Student: How does a small protein grip a surface where aromatic and aliphatic side chains lie beside charges of both signs? That is the problem at this site on a type IV secretion system protein from Enterobacterales.

The target sequence is: MPVKLTRDQTSYGDEIDKFWLTQYVIHRESYDFYSVQVDYTAVGLMSTPNVAESYQSKFKGRNGLDKVLGDSETTRVKINSVILDKPHGVATIRFTTVRRVRSNPVDDQPQRWIAIMGYEYKSLAMNAEQRYVNPLGFRVTSYRVNPEVN

The starting minibinder, 74 residues long, is: MSDDDYLLEFLANFIKYLRKFEDAEEAKKAVKAFKKVIKEEFGEFVDKKFIDFVFKILDEYLEKVEKREKKKKQ

Predicted starting complex, target first:
């Protein structure tokens, strides 16, 4: 059932934009076998096709990340800061990943990253799943991640 | 699936996000922004009594953040 159209706009303000940007980075950059299906779906629903493809390709085929790793490790994400350029729909997000291999008693060393993201909110005919996951029509239009240089 | 259910899921995700706030002023800004969006995007589809219930839940979480901040400063 197509249910609701959102409105086209660049921003819902600092707090709403930070919420959606934060959720996206966590979905896209974390790994947990027991949530991977949910994360994969969320990233797909919140991305333009090109942005989604680079992520989705990691899970394709017998060498897909979820097939290779299973529950042998996790990667957790902590958001350190979010800086917005709301008029242009661009954000800089600094975040930390912590990998844990199940057979290892301690976490790996944290790694720090910078994401530069383009984003928008689009008026879309949404099915029930899209409304559940993405009620405002949030969509990432560009996504680049690099190690934070110190 | 009702519009109430979509709003409850949005609320649940926002509450998880709120739990990470330690600064009461930042939490207050976030709650205010969410209430505004809820009115704008759900107000025509969800009964006002249910929206008021959701707002009460948000206010209760904000109070918890405020109490935690006061304890740390004492």

Tutor: It has to cover oily groups while leaving charged ones a partner or access to water. At the start, binder helix 1 lies against target F19, W20 and Y132, and helix 2 runs past target E15, I16, L136 and K4. All structures and binding effects here are computational predictions, with no experimental measurements behind them. Each mutant is compared with the template, meaning the best design so far.

Student: In which direction does binding move with D5E, in binder helix 1?

Tutor: Predicted binding deteriorates sharply. D5 only grazes target Y132, yet with glutamate the binder has no reliable placement on the target. The charge is unchanged, and so marginal a contact doesn't explain the loss.

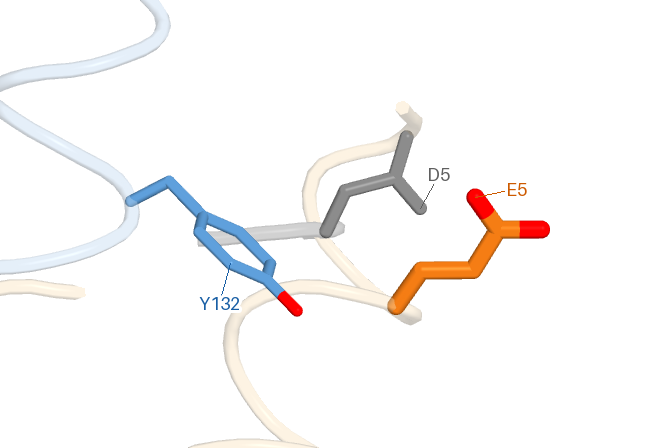
Binder substitution D5E near target Y132, with the old side chain gray, the new one orange and target residues blue. Dashes in these pictures mark polar contacts in a single prediction; the discussion ignores those that don't recur across predictions.

Student: Does M1H, at the binder's N-terminus, weaken binding?

Tutor: No, predicted binding looks unaffected. Histidine rests against target Y132 as methionine does, so either seems able to cover that ring. The template keeps M1.

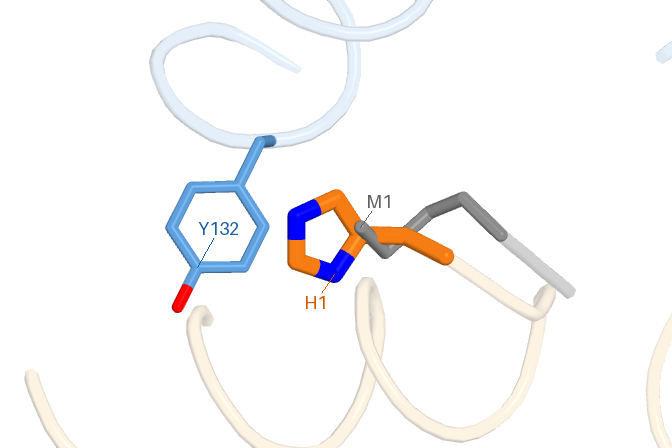
Binder substitution M1H beside target Y132.

Student: Does F14W, in helix 1, make the binder less effective?

Tutor: Yes, it is predicted to bind far less effectively. Binder F14 sits against target F19, while the tryptophan mutant finds no convincing binding mode. Both side chains are aromatic, so the larger indole may simply be too bulky here.

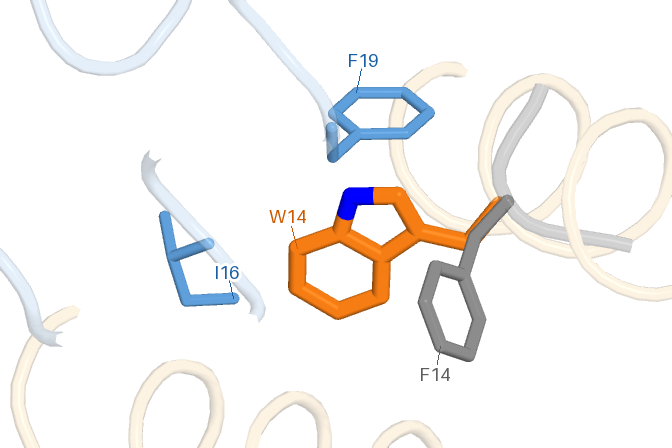
Binder substitution F14W with target I16 and F19.

Student: Which way does binding go with V37D, in helix 2?

Tutor: Steeply down, in the prediction. Valine nestles against target I16 and L136, and with aspartate the complex becomes uncertain. Burying a carboxylate among these hydrocarbons would strip away its water without supplying a partner, which is the likely penalty.

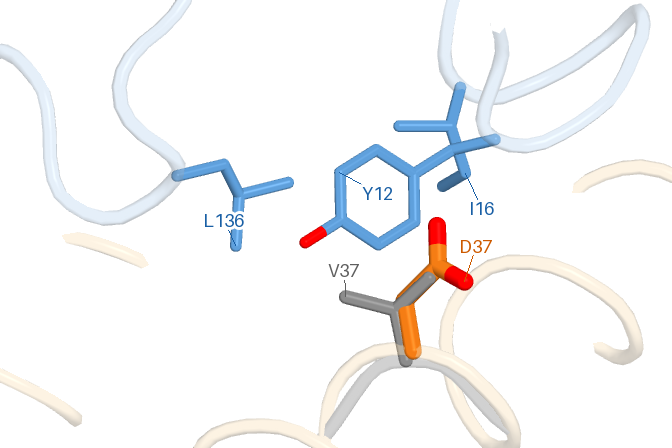
Binder substitution V37D, laid onto the template's pose, with target Y12, I16 and L136.

Student: Does E41Y, further along helix 2, weaken binding?

Tutor: Yes, modelled binding is much weaker. Binder E41 makes a salt bridge and a backbone hydrogen bond with target K4, hydrogen-bonds to target Y12, and leans on Y12 and L136. The mutant cannot be placed with confidence. Tyrosine is bulky and neutral, so it probably cannot sustain that network.

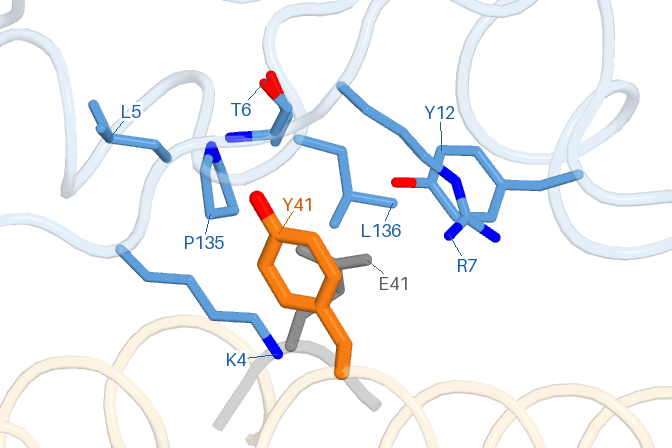
Binder substitution E41Y among target residues including K4, Y12 and L136.

Student: Is the binder less effective with K29M, in helix 2?

Tutor: Yes, it is expected to bind less well. Methionine still lies against target E15, but lacks lysine's positive charge. Binder A30 gains contact with E15 and binder E26 is no longer close to that like charge, while binder E41 loses its backbone hydrogen bond to target K4. The lost attraction and hydrogen bond may outweigh the gains.

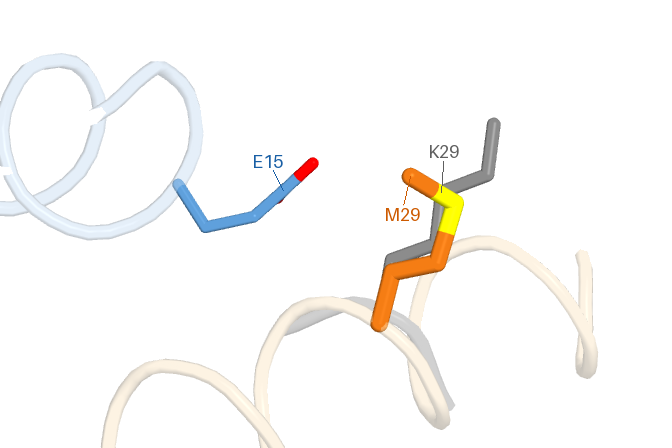
Binder substitution K29M beside target E15.

Student: What is the direction of any change with E41R?

Tutor: Computed binding deteriorates greatly, and no dependable arrangement emerges. Arginine puts a positive charge where glutamate pairs with target K4 and bonds to target Y12. Together with the tyrosine mutant, this suggests that the spot calls for a carboxylate.

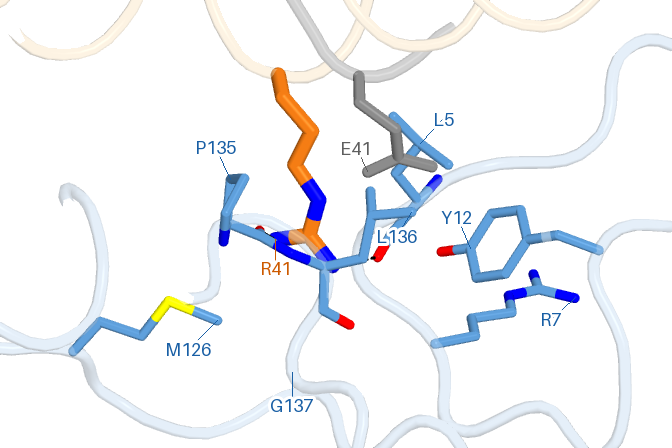
Binder substitution E41R with target residues including R7, Y12 and L136.

Student: Does E9L, in helix 1, weaken binding?

Tutor: Yes, by a large predicted margin. Leucine keeps glutamate's contact with target Y132, but elsewhere binder F10 loses target F19, binder Y17 loses target T22, and binder F45 loses target K4. A branched, nonpolar side chain here may shift how the whole binder sits.

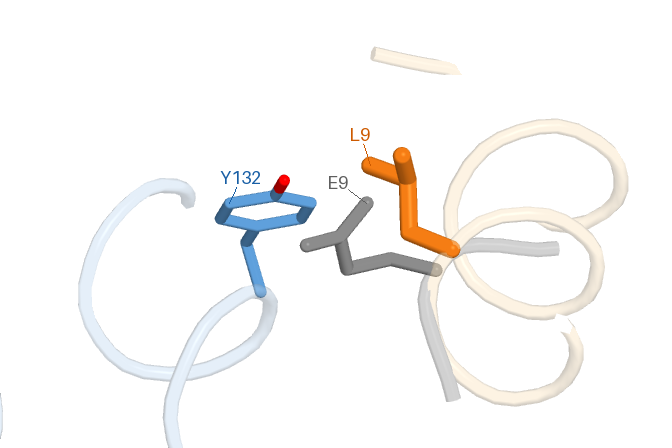
Binder substitution E9L beside target Y132.

Student: Does K29E leave the binder less effective?

Tutor: Yes, far less effective in the prediction, with no trustworthy bound structure. The lysine against target E15 becomes an acid, with binder E26 already nearby. Repulsion would fit the series at this position: positive does best, neutral worse, and negative much worse.

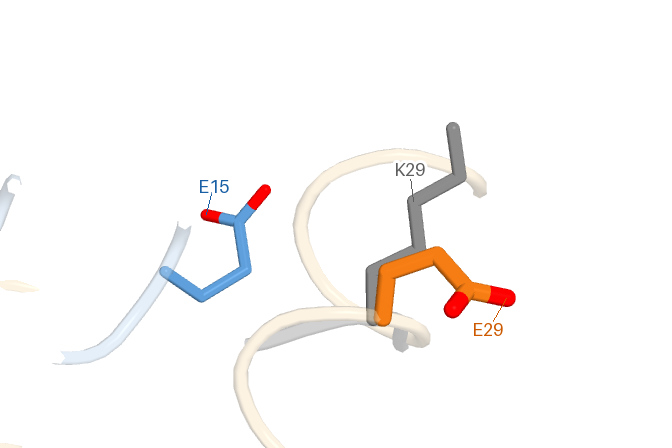
Binder substitution K29E beside target E15.

Student: How does binding respond to F42W, in helix 2?

Tutor: Predicted binding improves. Phenylalanine only skims target K4 and P135, whereas tryptophan settles against P135. Aromatic faces pair well with proline rings, and the broader indole plausibly closes a gap. Binder F10 gives up its contact with target L136, but the mutant comes out ahead and becomes the template.

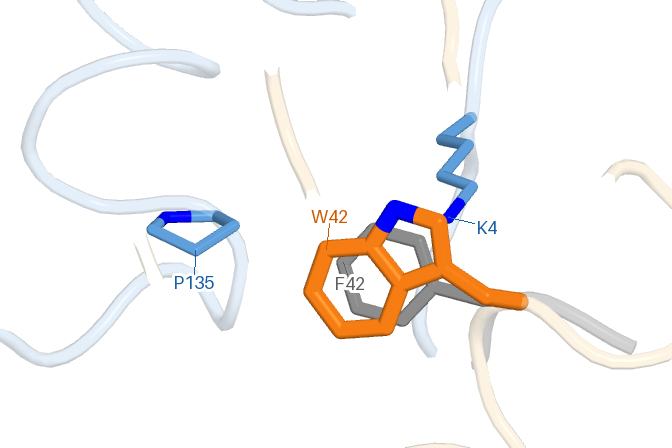
Binder substitution F42W with target K4 and P135.

Student: On that template, does Y17L in helix 1 weaken binding?

Tutor: Yes, a severe loss is predicted. Tyrosine lies across target F19 and T22, and with leucine the binder's position is unresolved. Leucine is hydrophobic too, but presumably lacks the reach and flat face for this patch.

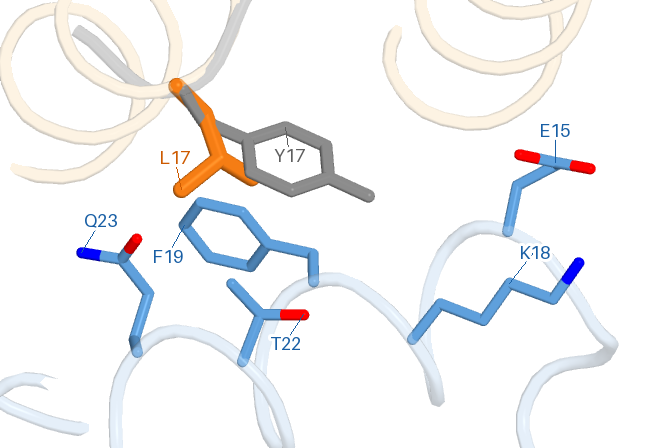
Binder substitution Y17L, laid onto the template's pose, with target residues including K18, F19 and T22.

Student: Does N13W, also in helix 1, render the binder less effective?

Tutor: Yes, computed binding is much poorer. In this template asparagine just brushes target F19. Tryptophan reaches target F19, W20 and V133, but binder Y17 comes away from target T22. The rigid ring may win its own contacts by disturbing the fit of the helix.

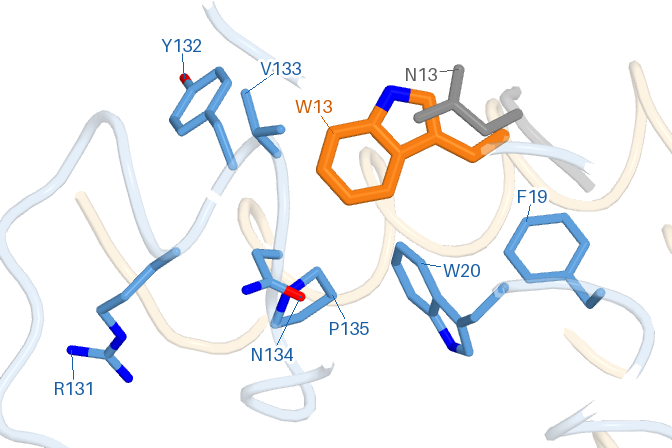
Binder substitution N13W with target residues including F19, W20 and V133.

Student: Which way does F14I move binding?

Tutor: Upward: modelled binding improves. Isoleucine touches target F19 just as phenylalanine does, so the contacts alone don't explain the gain. Since tryptophan fares badly here, a smaller hydrophobe may let the helix seat more comfortably. The template now carries F14I along with F42W.

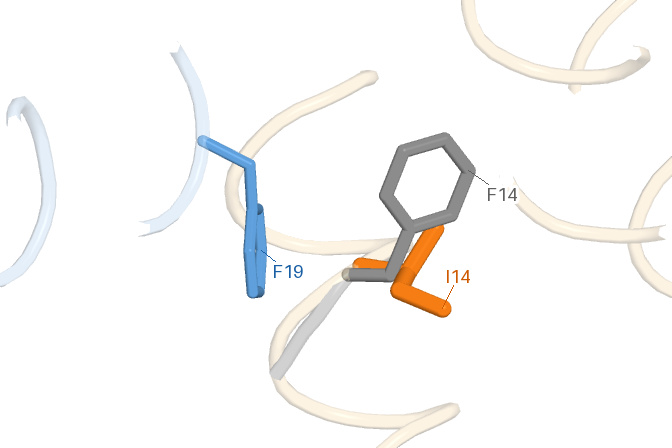
Binder substitution F14I beside target F19.

Student: Does D5E weaken binding on this template?

Tutor: No, here predicted binding looks unaffected. The faint contact of D5 with target Y132 gives way to no lasting contact, and binder F45 loses target P2. The same substitution is very damaging in the starting design, so an outcome can depend on the surrounding sequence. D5 stays.

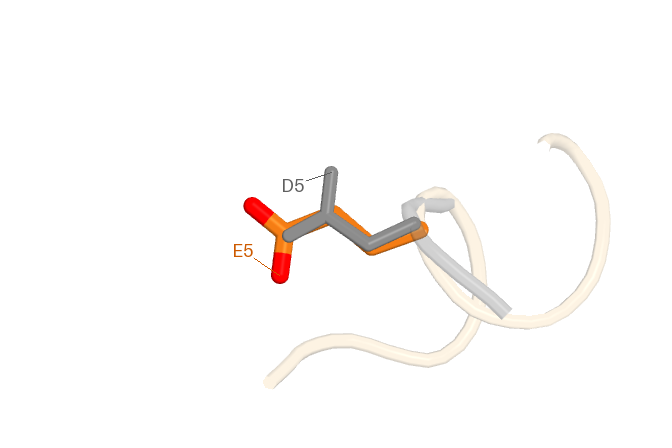
Binder substitution D5E, with no target residue close enough to be drawn.

Student: Is the binder less effective with F45Q, in the loop after helix 2?

Tutor: No, it is expected to be about equally effective. Phenylalanine covers target P2 and K4, while glutamine hardly reaches K4. That packing seems to contribute little, and the template is unchanged.

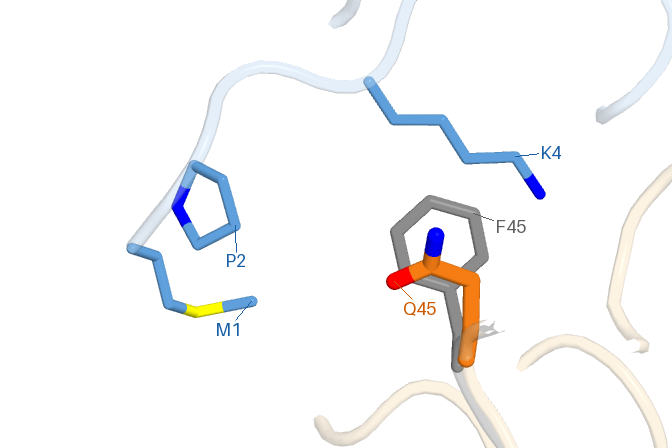
Binder substitution F45Q with target M1, P2 and K4.

Student: Does E9N shift binding in either direction?

Tutor: No clear shift is predicted. In this template E9 both touches and hydrogen-bonds to target Y132. Asparagine does the same and adds a hydrogen bond to that residue's backbone. Set beside the earlier leucine mutant, this suggests that polarity matters more than charge here. E9 is retained.

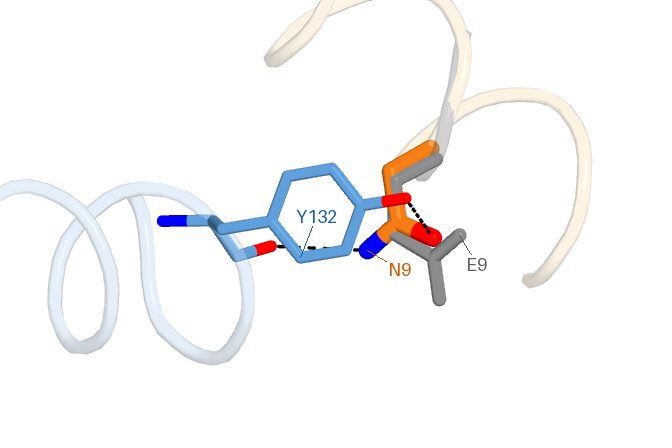
Binder substitution E9N beside target Y132.

Student: Does Y17F weaken binding?

Tutor: Yes, it does in the prediction. The ring stays on target F19, but without the hydroxyl it loses target T22. Binder A30 also gains contact with target E15, and binder E26 is no longer near that acid. Leucine's larger loss suggests that the ring does part of the work and the hydroxyl adds to it.

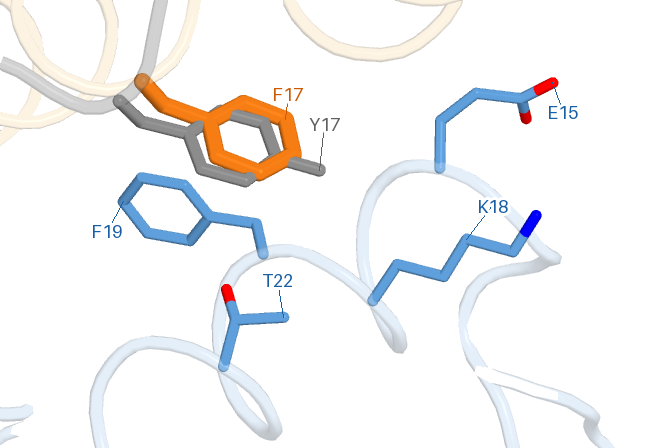
Binder substitution Y17F with target E15, K18, F19 and T22.

Student: Does N13R make the binder less effective?

Tutor: No, computed binding is about equal. Asparagine has only glancing contact with target F19 and Q23, while arginine lies along target F19 and V133 and hydrogen-bonds to the V133 backbone. Its flexibility may let it fit better than tryptophan, though the cost of ordering a long, charged chain could cancel the gain. N13 stays.

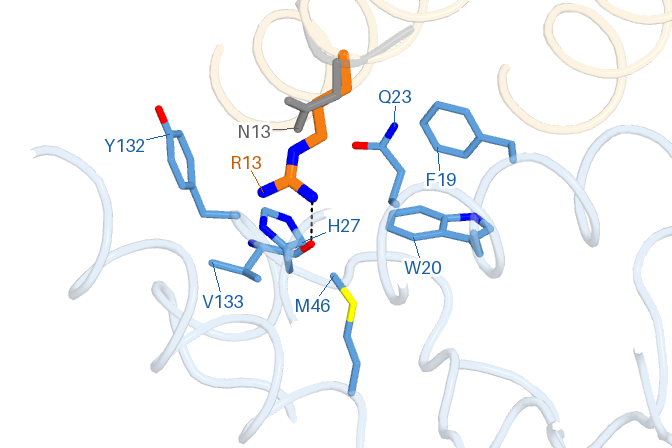
Binder substitution N13R with target residues including F19, Q23 and V133.

Student: Which design comes out best overall?

Tutor: The template carrying F14I and F42W. It is predicted to bind far better than the starting design, and its interface is modelled with confidence.

Its sequence is: MSDDDYLLEFLANIIKYLRKFEDAEEAKKAVKAFKKVIKEEWGEFVDKKFIDFVFKILDEYLEKVEKREKKKKQ

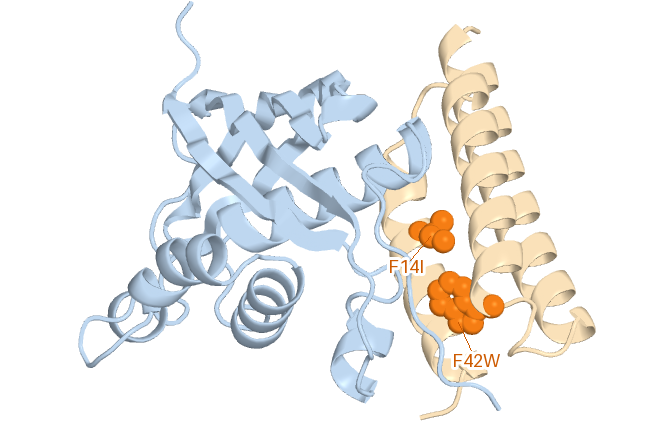
The whole final complex, with the target pale blue, the binder pale orange and the changed side chains, I14 and W42, as orange spheres.

Student: So what does this target want from a binder?

Tutor: The predictions favor nonpolar side chains sized to each spot. Around target F19, that means isoleucine at binder position 14 and tyrosine at 17, which also reaches target T22. They favor valine over aspartate at 37, against target I16 and L136, and tryptophan at 42, against target P135. Binder Y6, F10, A33 and F34 add packing, and binder D3 pairs with target R131, though no substitution tests these.

Among the binder's polar positions, they favor glutamate at 41 for target K4 and Y12, lysine at 29 beside target E15, and a hydrogen-bonding side chain at 9 for target Y132. Binder positions 1 and 45 look more tolerant.

They argue against tryptophan at binder positions 13 or 14, leucine at 9 or 17, an acid at 29 or 37, and removing the Y17 hydroxyl or the E41 carboxylate. Extra contacts alone do not assure better predicted binding, so judge each new side chain by how the rest of the interface sits around it.